# Mutations in a minibinder against a cyanobacterial filamentous hemagglutinin

The target is a filamentous hemagglutinin outer membrane protein from Cyanobacteriota, possibly a single domain of it.

Target sequence: MFSQSRFYQWWQLRLASLLALIAAIAAANESALAQIVPDKTLETNSVVIPSPNFDLIDGGTRRGANLFHSFEQFNVKEGGRASFSNPSGIKNIISRVTGGNRSEIFGTLGVLGTANLFLINPNGIIFGPNAQLTIGGSFLATTANAIGFGEQGLFSASVPNSPALLTVNPSALLFNQIARPITNQSTRATRGLQLSGNQKSLLLVGGGATRKSEIGV

Starting minibinder, 89 residues: MKYKLKLSKKFNFKKTNTPEKIGIFEYDGKTFNVSYVNGVVILEIDEDQRVILEIDDGEIYIIDLKPKGKIDEEEFLKAFDKWLEEVLK

Backbone model:
């Protein structure tokens, strides 16, 4: 009798926490699918400036013409947008996801400039049926563990560090032997996942059923 | 969400993933380079002095303002709308 009353109160506190978590997961099915959360693994951390349906990504760590970003979570909800700021002189924007969840790109992912965009998530990446790219440069999405920069080292999602160098162009993808899939659901639409502009590359590199989307020429 | 302004003229720029320069906007003794990409207007003096706007369904609002608190957002958007009307004819 005593334990049952306290059990219901305790259960209601746990249920409220679970429902807040499930409502955060269910509201987060809307806002955790669009939710972009920086981590604290860089010298200068990534910054997210939220608006209704538009997340502006700023900050990050600059090494020459490379701008590095690092996130605990990276998702873009259906009908939402996420765009990277492109500071002057930045040619490559290189983003890693260090958390334990796949990236779900259901809305529009972009760059406010002409920099190439690299997205690394070893836990998987899915592009939803209405996913779009507004990227003026090339785009690489990968479930590799790291991107290599020749002799300067690695930018690793699996062993996250702040880059001390990494001023050269990225040149390699490094896998830990078990790559999660990249799934592109937008291949059924007449528009598909595309880049606009000539001489731009769209690369989706992962394990399992990897598919290239149509590349605009 | 801050102040939103309905644009005086319809804004019809090409859909492109590459920023298109629209012009030069003079405001409060400062000279902003203005570019547009996919519903976003970038007004920039340098990387530390910028205004980023979103245009959505004929309405415009400030997404980001650097440095914060240096610009009256309503006055800025009204001046920008007037400037944009002249740029669009």

The site spans several strands and their neighboring loops. Target I49, F54, L56 and L112 offer hydrophobic surface, while target D58, R62 and R81 supply charge. The binder meets them with its own strands, and one of its loops reaches target T134, I135 and G136.

All structures and outcomes here are computational predictions, assessed at the interface, and none is measured. Each round is compared with the baseline, the best design up to that point.

## Round 1: K2I

Binder K2 lies in a loop and has no persistent target contact. Benchmarked against the baseline, K2I ranks about equally for predicted binding. I2 packs against target P52, but the binder's E47 salt bridge to target R62 and R50 hydrogen bond to target S85 disappear, perhaps offsetting the gain. The baseline is unchanged.

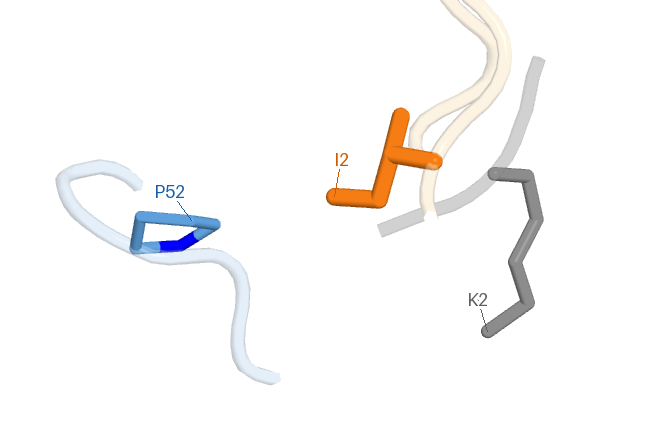
K2I beside target P52, with the old side chain in gray, the new one in orange and the target in blue. Dashes in these pictures mark polar contacts in a single prediction; the text counts only contacts that most of the models share.

## Round 2: N38Q

Binder loop residue N38 makes a backbone hydrogen bond with target R81 and rests against target T134. Predicted binding after N38Q is reduced. The longer amide keeps both contacts, while binder I63 loses touch with target L56. That distant change offers little explanation, and the mutation is dropped.

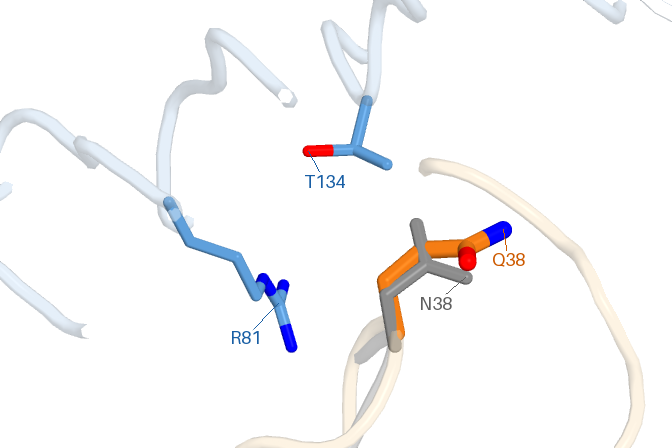
N38Q with target R81 and T134.

## Round 3: N38Q, E54K and D64S

N38Q is combined with two binder strand mutations. E54 packs on target F54 and forms a salt bridge with target R81, while D64 lies against target I49 and L56, near the like charge of target D58. In predicted binding, the variant is impaired.

Q38 and K54 both lack the earlier bonds to R81, S64 only grazes its neighbors, and binder K66 loses its salt bridge to D58. Placing lysine near an arginine is a plausible cost, though it is not tested alone. The set is discarded.

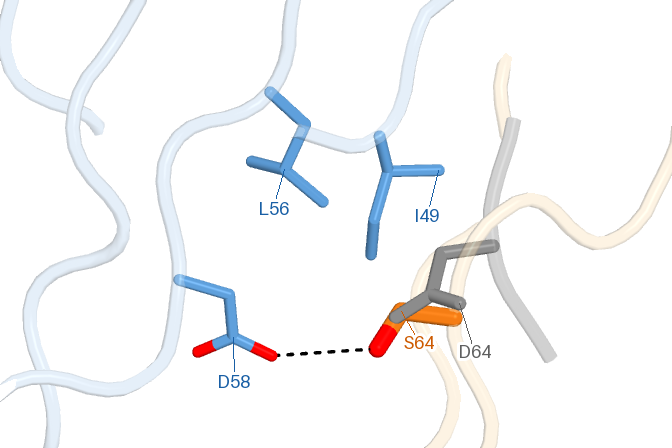
D64S with target I49, L56 and D58.

## Round 4: I63Y

Binder I63, in strand 5, packs against target F54 and L56. With I63Y, the binder is predicted to hold the target far more loosely. The tyrosine adds hydrogen bonds to the backbone of target I49, F54 and L56, but binder E54 loses its packing on F54 and binder R50 its bond to target S85. The bulky ring probably disturbs the surrounding fit, and I63 stays.

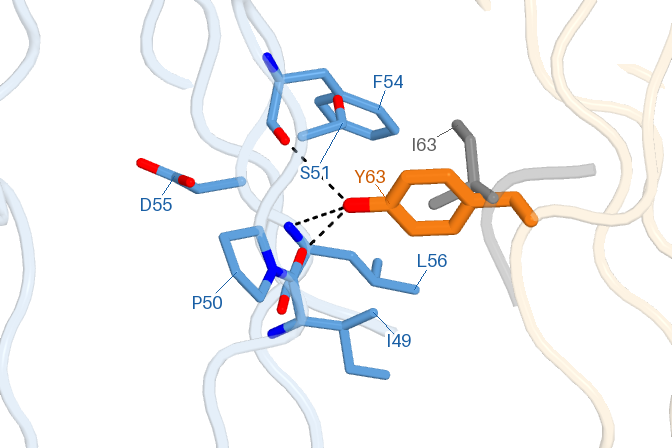
I63Y with target I49, S51, F54 and L56.

## Round 5: R50Y

Binder R50, in strand 4, forms a salt bridge with target D58 and a hydrogen bond with target S85. Against the baseline, R50Y ranks far lower for predicted binding. No reliable bound arrangement emerges, so new contacts cannot be assigned. Losing the positive partner of D58 is a likely cause, and R50 is retained.

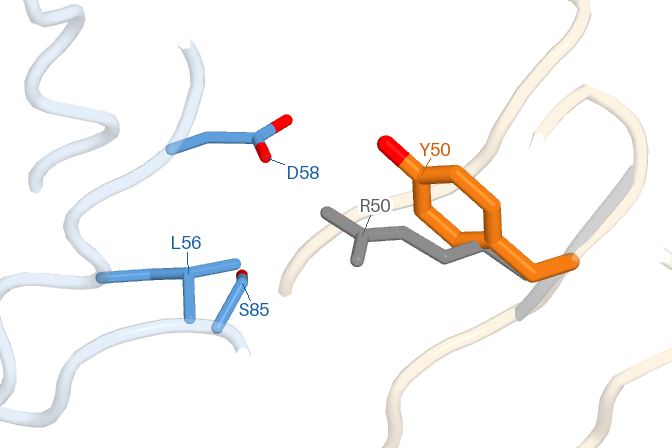
R50Y laid onto the earlier design's pose, with target L56, D58 and S85.

## Round 6: N38Q, E47A and D64S

Binder N38 contacts target R81 and T134, binder loop residue E47 pairs with target R62, and binder D64 sits by target I49, L56 and D58. Predicted binding after the three mutations is improved.

Q38 keeps its contacts, A47 gives up the salt bridge, and S64 hydrogen-bonds to D58, replacing a likely repulsion. Binder E44 and E54 gain hydrogen bonds to target S88 and S51, respectively. No single mutation can be credited, especially as N38Q and D64S also occur in round 3. All three enter the baseline.

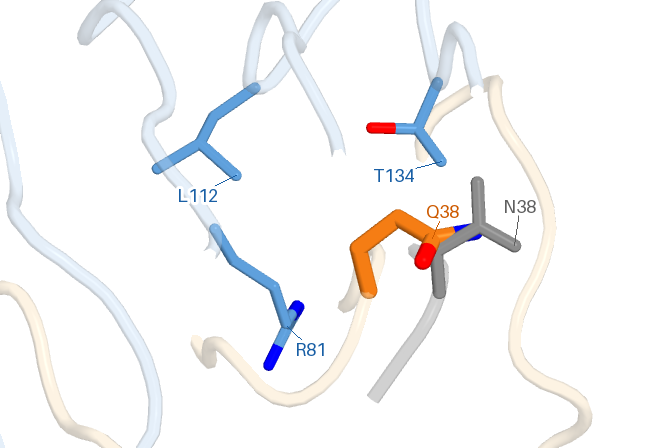
N38Q with target R81, L112 and T134.

## Round 7: N17D

Binder loop residue N17 packs on target T134 and I135, and hydrogen-bonds to target S196 and, backbone to backbone, to target G136. In predicted binding, N17D is essentially unchanged. D17 loses the I135 contact but keeps the rest, suggesting that a similar shape suffices despite the added charge. It is not adopted.

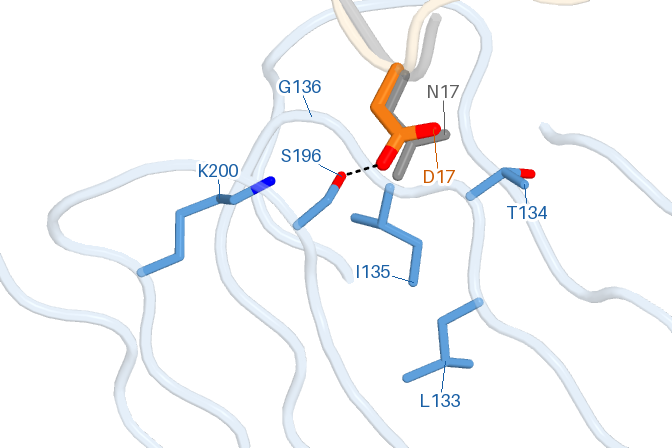
N17D with target T134, I135, G136 and S196.

## Round 8: D46E

Binder D46, in strand 3, only brushes target S88. The D46E variant is expected to bind more loosely. E46 has no lasting target contact, a difference too small to explain the result. D46 remains.

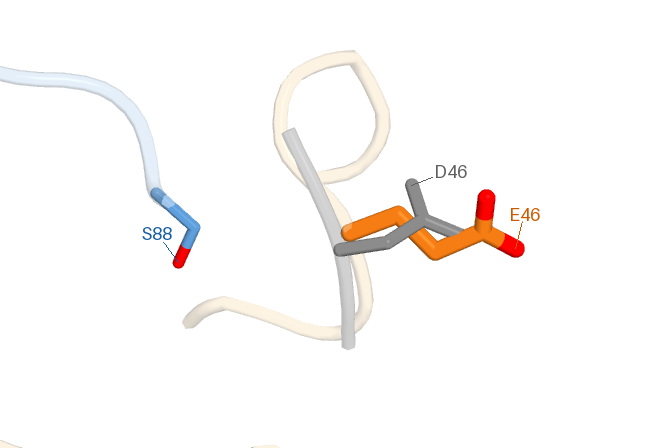
D46E beside target S88.

## Round 9: K2I

K2I is now applied to the round 6 design, where binder K2 still has no stable target contact. Benchmarked against this baseline, it ranks higher for predicted binding and is carried forward.

I2 itself only skims target P52. Binder Q38 gains packing on target L112 and binder I63 on target S51, while binder I52 and I63 lose target L56. The benefit may be indirect, and the contrast with round 1 suggests that it depends on the surrounding sequence.

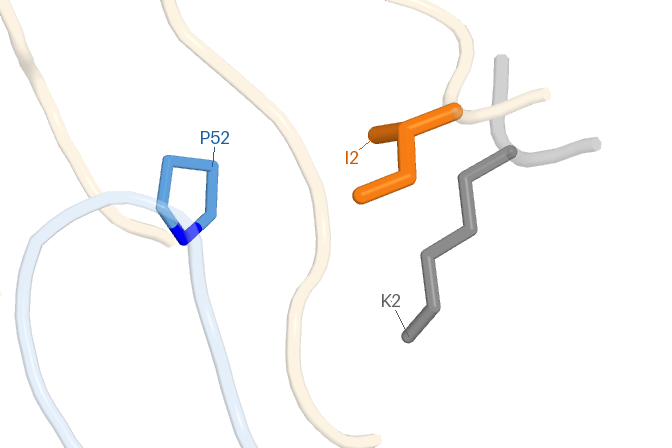
K2I beside target P52.

## Round 10: N17D

In the current baseline, binder N17 contacts target T134, G136 and S196. Predicted binding after N17D is about the same. D17 retains the T134 packing and S196 hydrogen bond but loses the backbone bond to G136, which therefore seems dispensable here. N17 is kept.

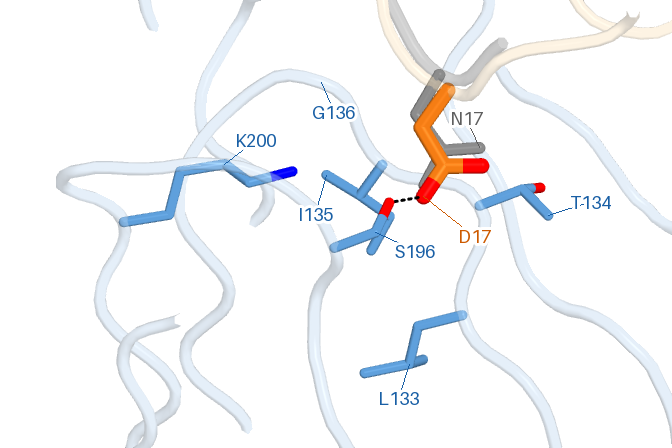
N17D with target T134, G136 and S196.

## Round 11: I63L

Binder I63 now rests on target S51 and F54. In predicted binding, I63L is impaired. Leucine trades S51 for target L56, which binder I52 also regains. Since the two residues are equally large and hydrophobic, the position probably favors isoleucine's shape, whose branch near the backbone also suits a strand. The baseline stands.

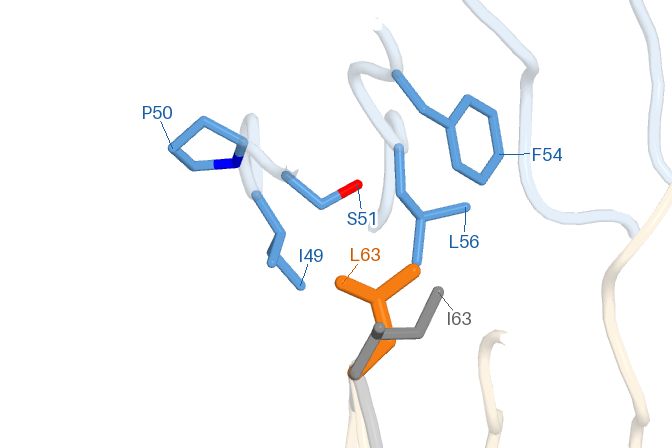
I63L with target S51, F54 and L56.

## Round 12: Y61N

Binder Y61, in strand 5, packs on target P52 and hydrogen-bonds to target N53. Y61N is predicted to loosen binding. N61 keeps neither contact, and packing is also lost at binder Q38, R50 and I63. Asparagine is probably too short to replace a ring against the proline, and the mutation is rejected.

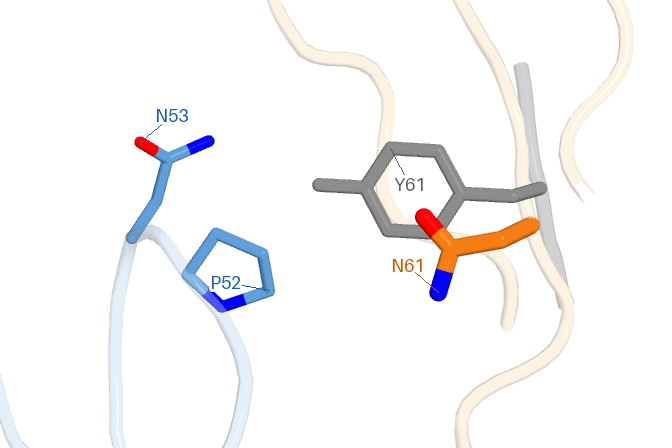
Y61N with target P52 and N53.

## Round 13: F13A, S35Y and A47K

Binder F13, in a loop, and S35, in strand 2, make no sustained target contact, while binder A47 lightly touches target R62, P87 and S88. Against the baseline, the variant ranks far lower for predicted binding.

None of the new residues engages the target, and binder E44 loses its contacts with S88. K47 may be repelled by R62, or the other mutations may disturb the binder's fold, but these effects cannot be separated. None is kept.

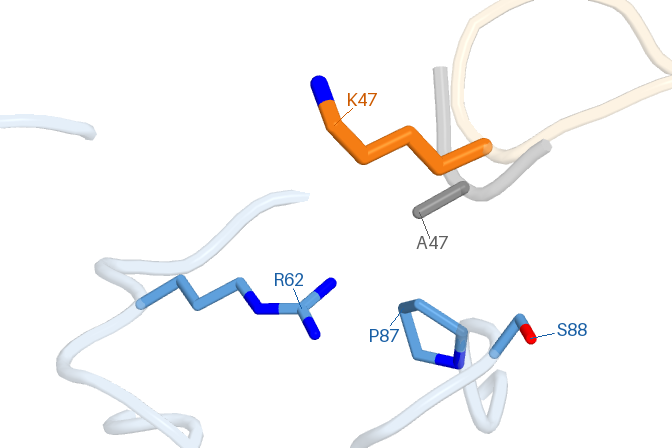
A47K with target R62, P87 and S88.

## Round 14: K66T

Binder K66, in strand 5, forms a salt bridge with target D58. Predicted binding after K66T is improved, and it joins the baseline.

T66 scarcely reaches D58. Binder I52 recovers its packing on target L56, while binder Q38 loses its backbone bond to target R81. With binder R50 and S64 already engaging D58, the lysine may be redundant, and threonine's preference for strands may help.

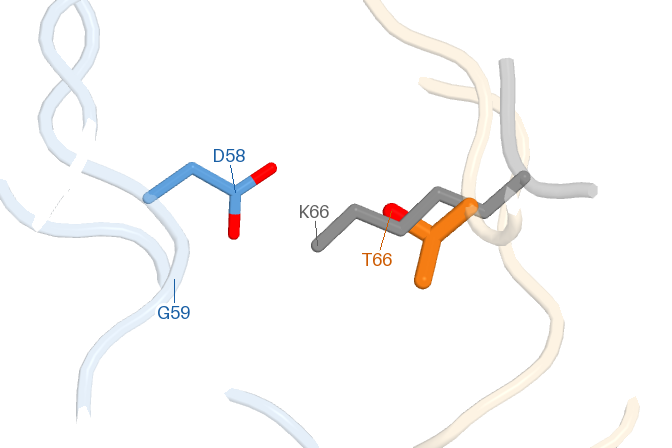
K66T with target D58 and G59.

## Round 15: E44Q, D48V and R50Y

Binder E44, in strand 3, packs on target S88 and hydrogen-bonds to its side chain and backbone. Binder loop residue D48 has no regular contact, and binder R50 engages target D58, S85 and P87. In predicted binding, the variant is severely impaired.

Q44 only grazes P87 and S88, V48 stays clear of the target, and Y50 contacts only D58, through packing and a hydrogen bond. Binder Q38 also loses its hydrogen bonds to target T134. Round 5 makes R50Y a likely contributor, though the others may add to the loss. The set is dropped.

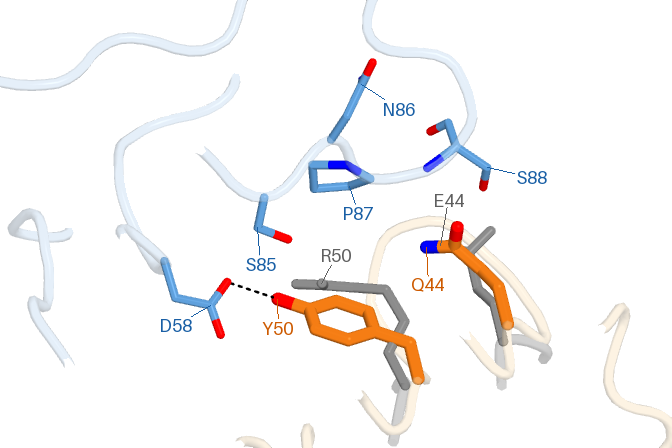
E44Q and R50Y with target D58, S85, P87 and S88.

## Round 16: N17G

Binder N17 packs on target T134 and I135 and hydrogen-bonds to target S196. With N17G, the modelled binding is looser. Glycine makes only glancing contacts, and binder Q38 loses its bond to the T134 backbone. Given the tolerance for aspartate, a short polar side chain appears useful here. N17 stays.

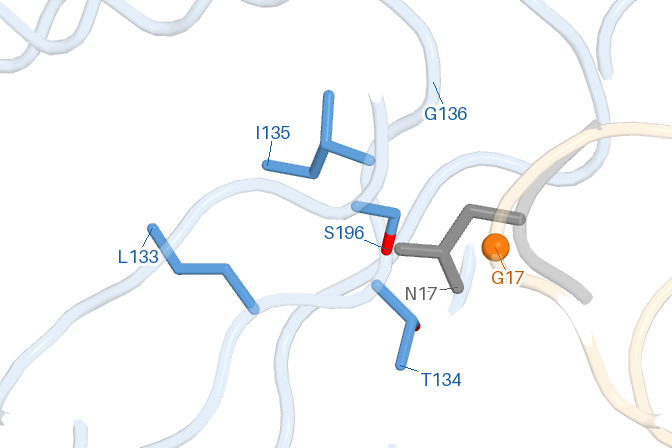
N17G with target T134, I135, G136 and S196.

## Round 17: I63H

Binder I63 packs against target S51 and F54. Benchmarked against the baseline, I63H ranks far lower for predicted binding. H63 touches target I49, F54 and L56 and bonds to the F54 backbone, but binder E54 and D56 lose their contacts with target N53. Like tyrosine, this polar ring seems to gain contacts at its neighbors' expense. It is not adopted.

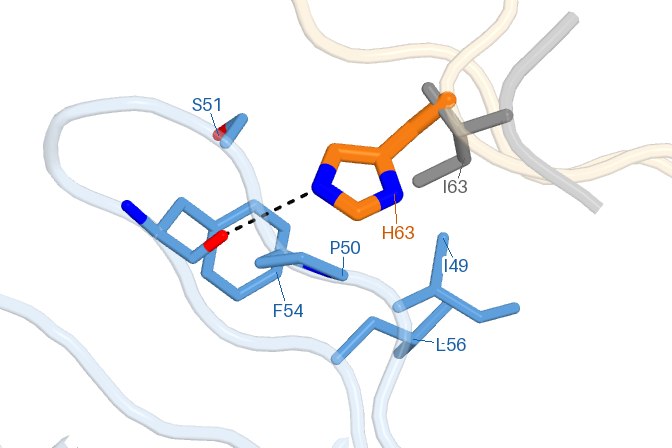
I63H with target I49, S51, F54 and L56.

## The resulting design

The best design is that of round 14, carrying K2I, N38Q, E47A, D64S and K66T. It ranks far above the start for predicted binding, and its interface is modelled with confidence.

Final sequence: MIYKLKLSKKFNFKKTNTPEKIGIFEYDGKTFNVSYVQGVVILEIDADQRVILEIDDGEIYIISLTPKGKIDEEEFLKAFDKWLEEVLK

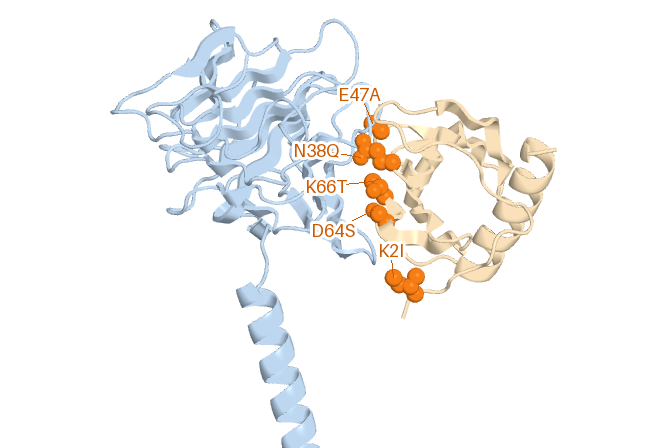
The final complex, with the target in pale blue, the binder in pale orange and side chains that differ from the start as orange spheres.

## What the predictions favor

Around the target's hydrophobic strand, the predictions favor isoleucine at binder position 63, against target S51 and F54, and tyrosine at 61, against target P52 and N53. Binder V37, V40 and I52 add nonpolar cover over target L112, F54 and L56, although they are never varied.

Target D58 appears best served by arginine at binder position 50, with small neutral residues at 64 and 66. Binder position 17 favors asparagine or aspartate beside target T134 and S196. Binder E44 and E54 bond to target S88 and to target S51 and N53, but are changed only in combinations. Q38 and A47 are supported only together with S64, and I2 only once those are present.

The predictions argue against rings or leucine at binder position 63, tyrosine at 50, asparagine at 61, glycine at 17 and glutamate at 46. Less firmly, they disfavor lysine near target R62 or R81. Extra contacts at one position are not a dependable guide, because the fit of the neighboring residues can change with them.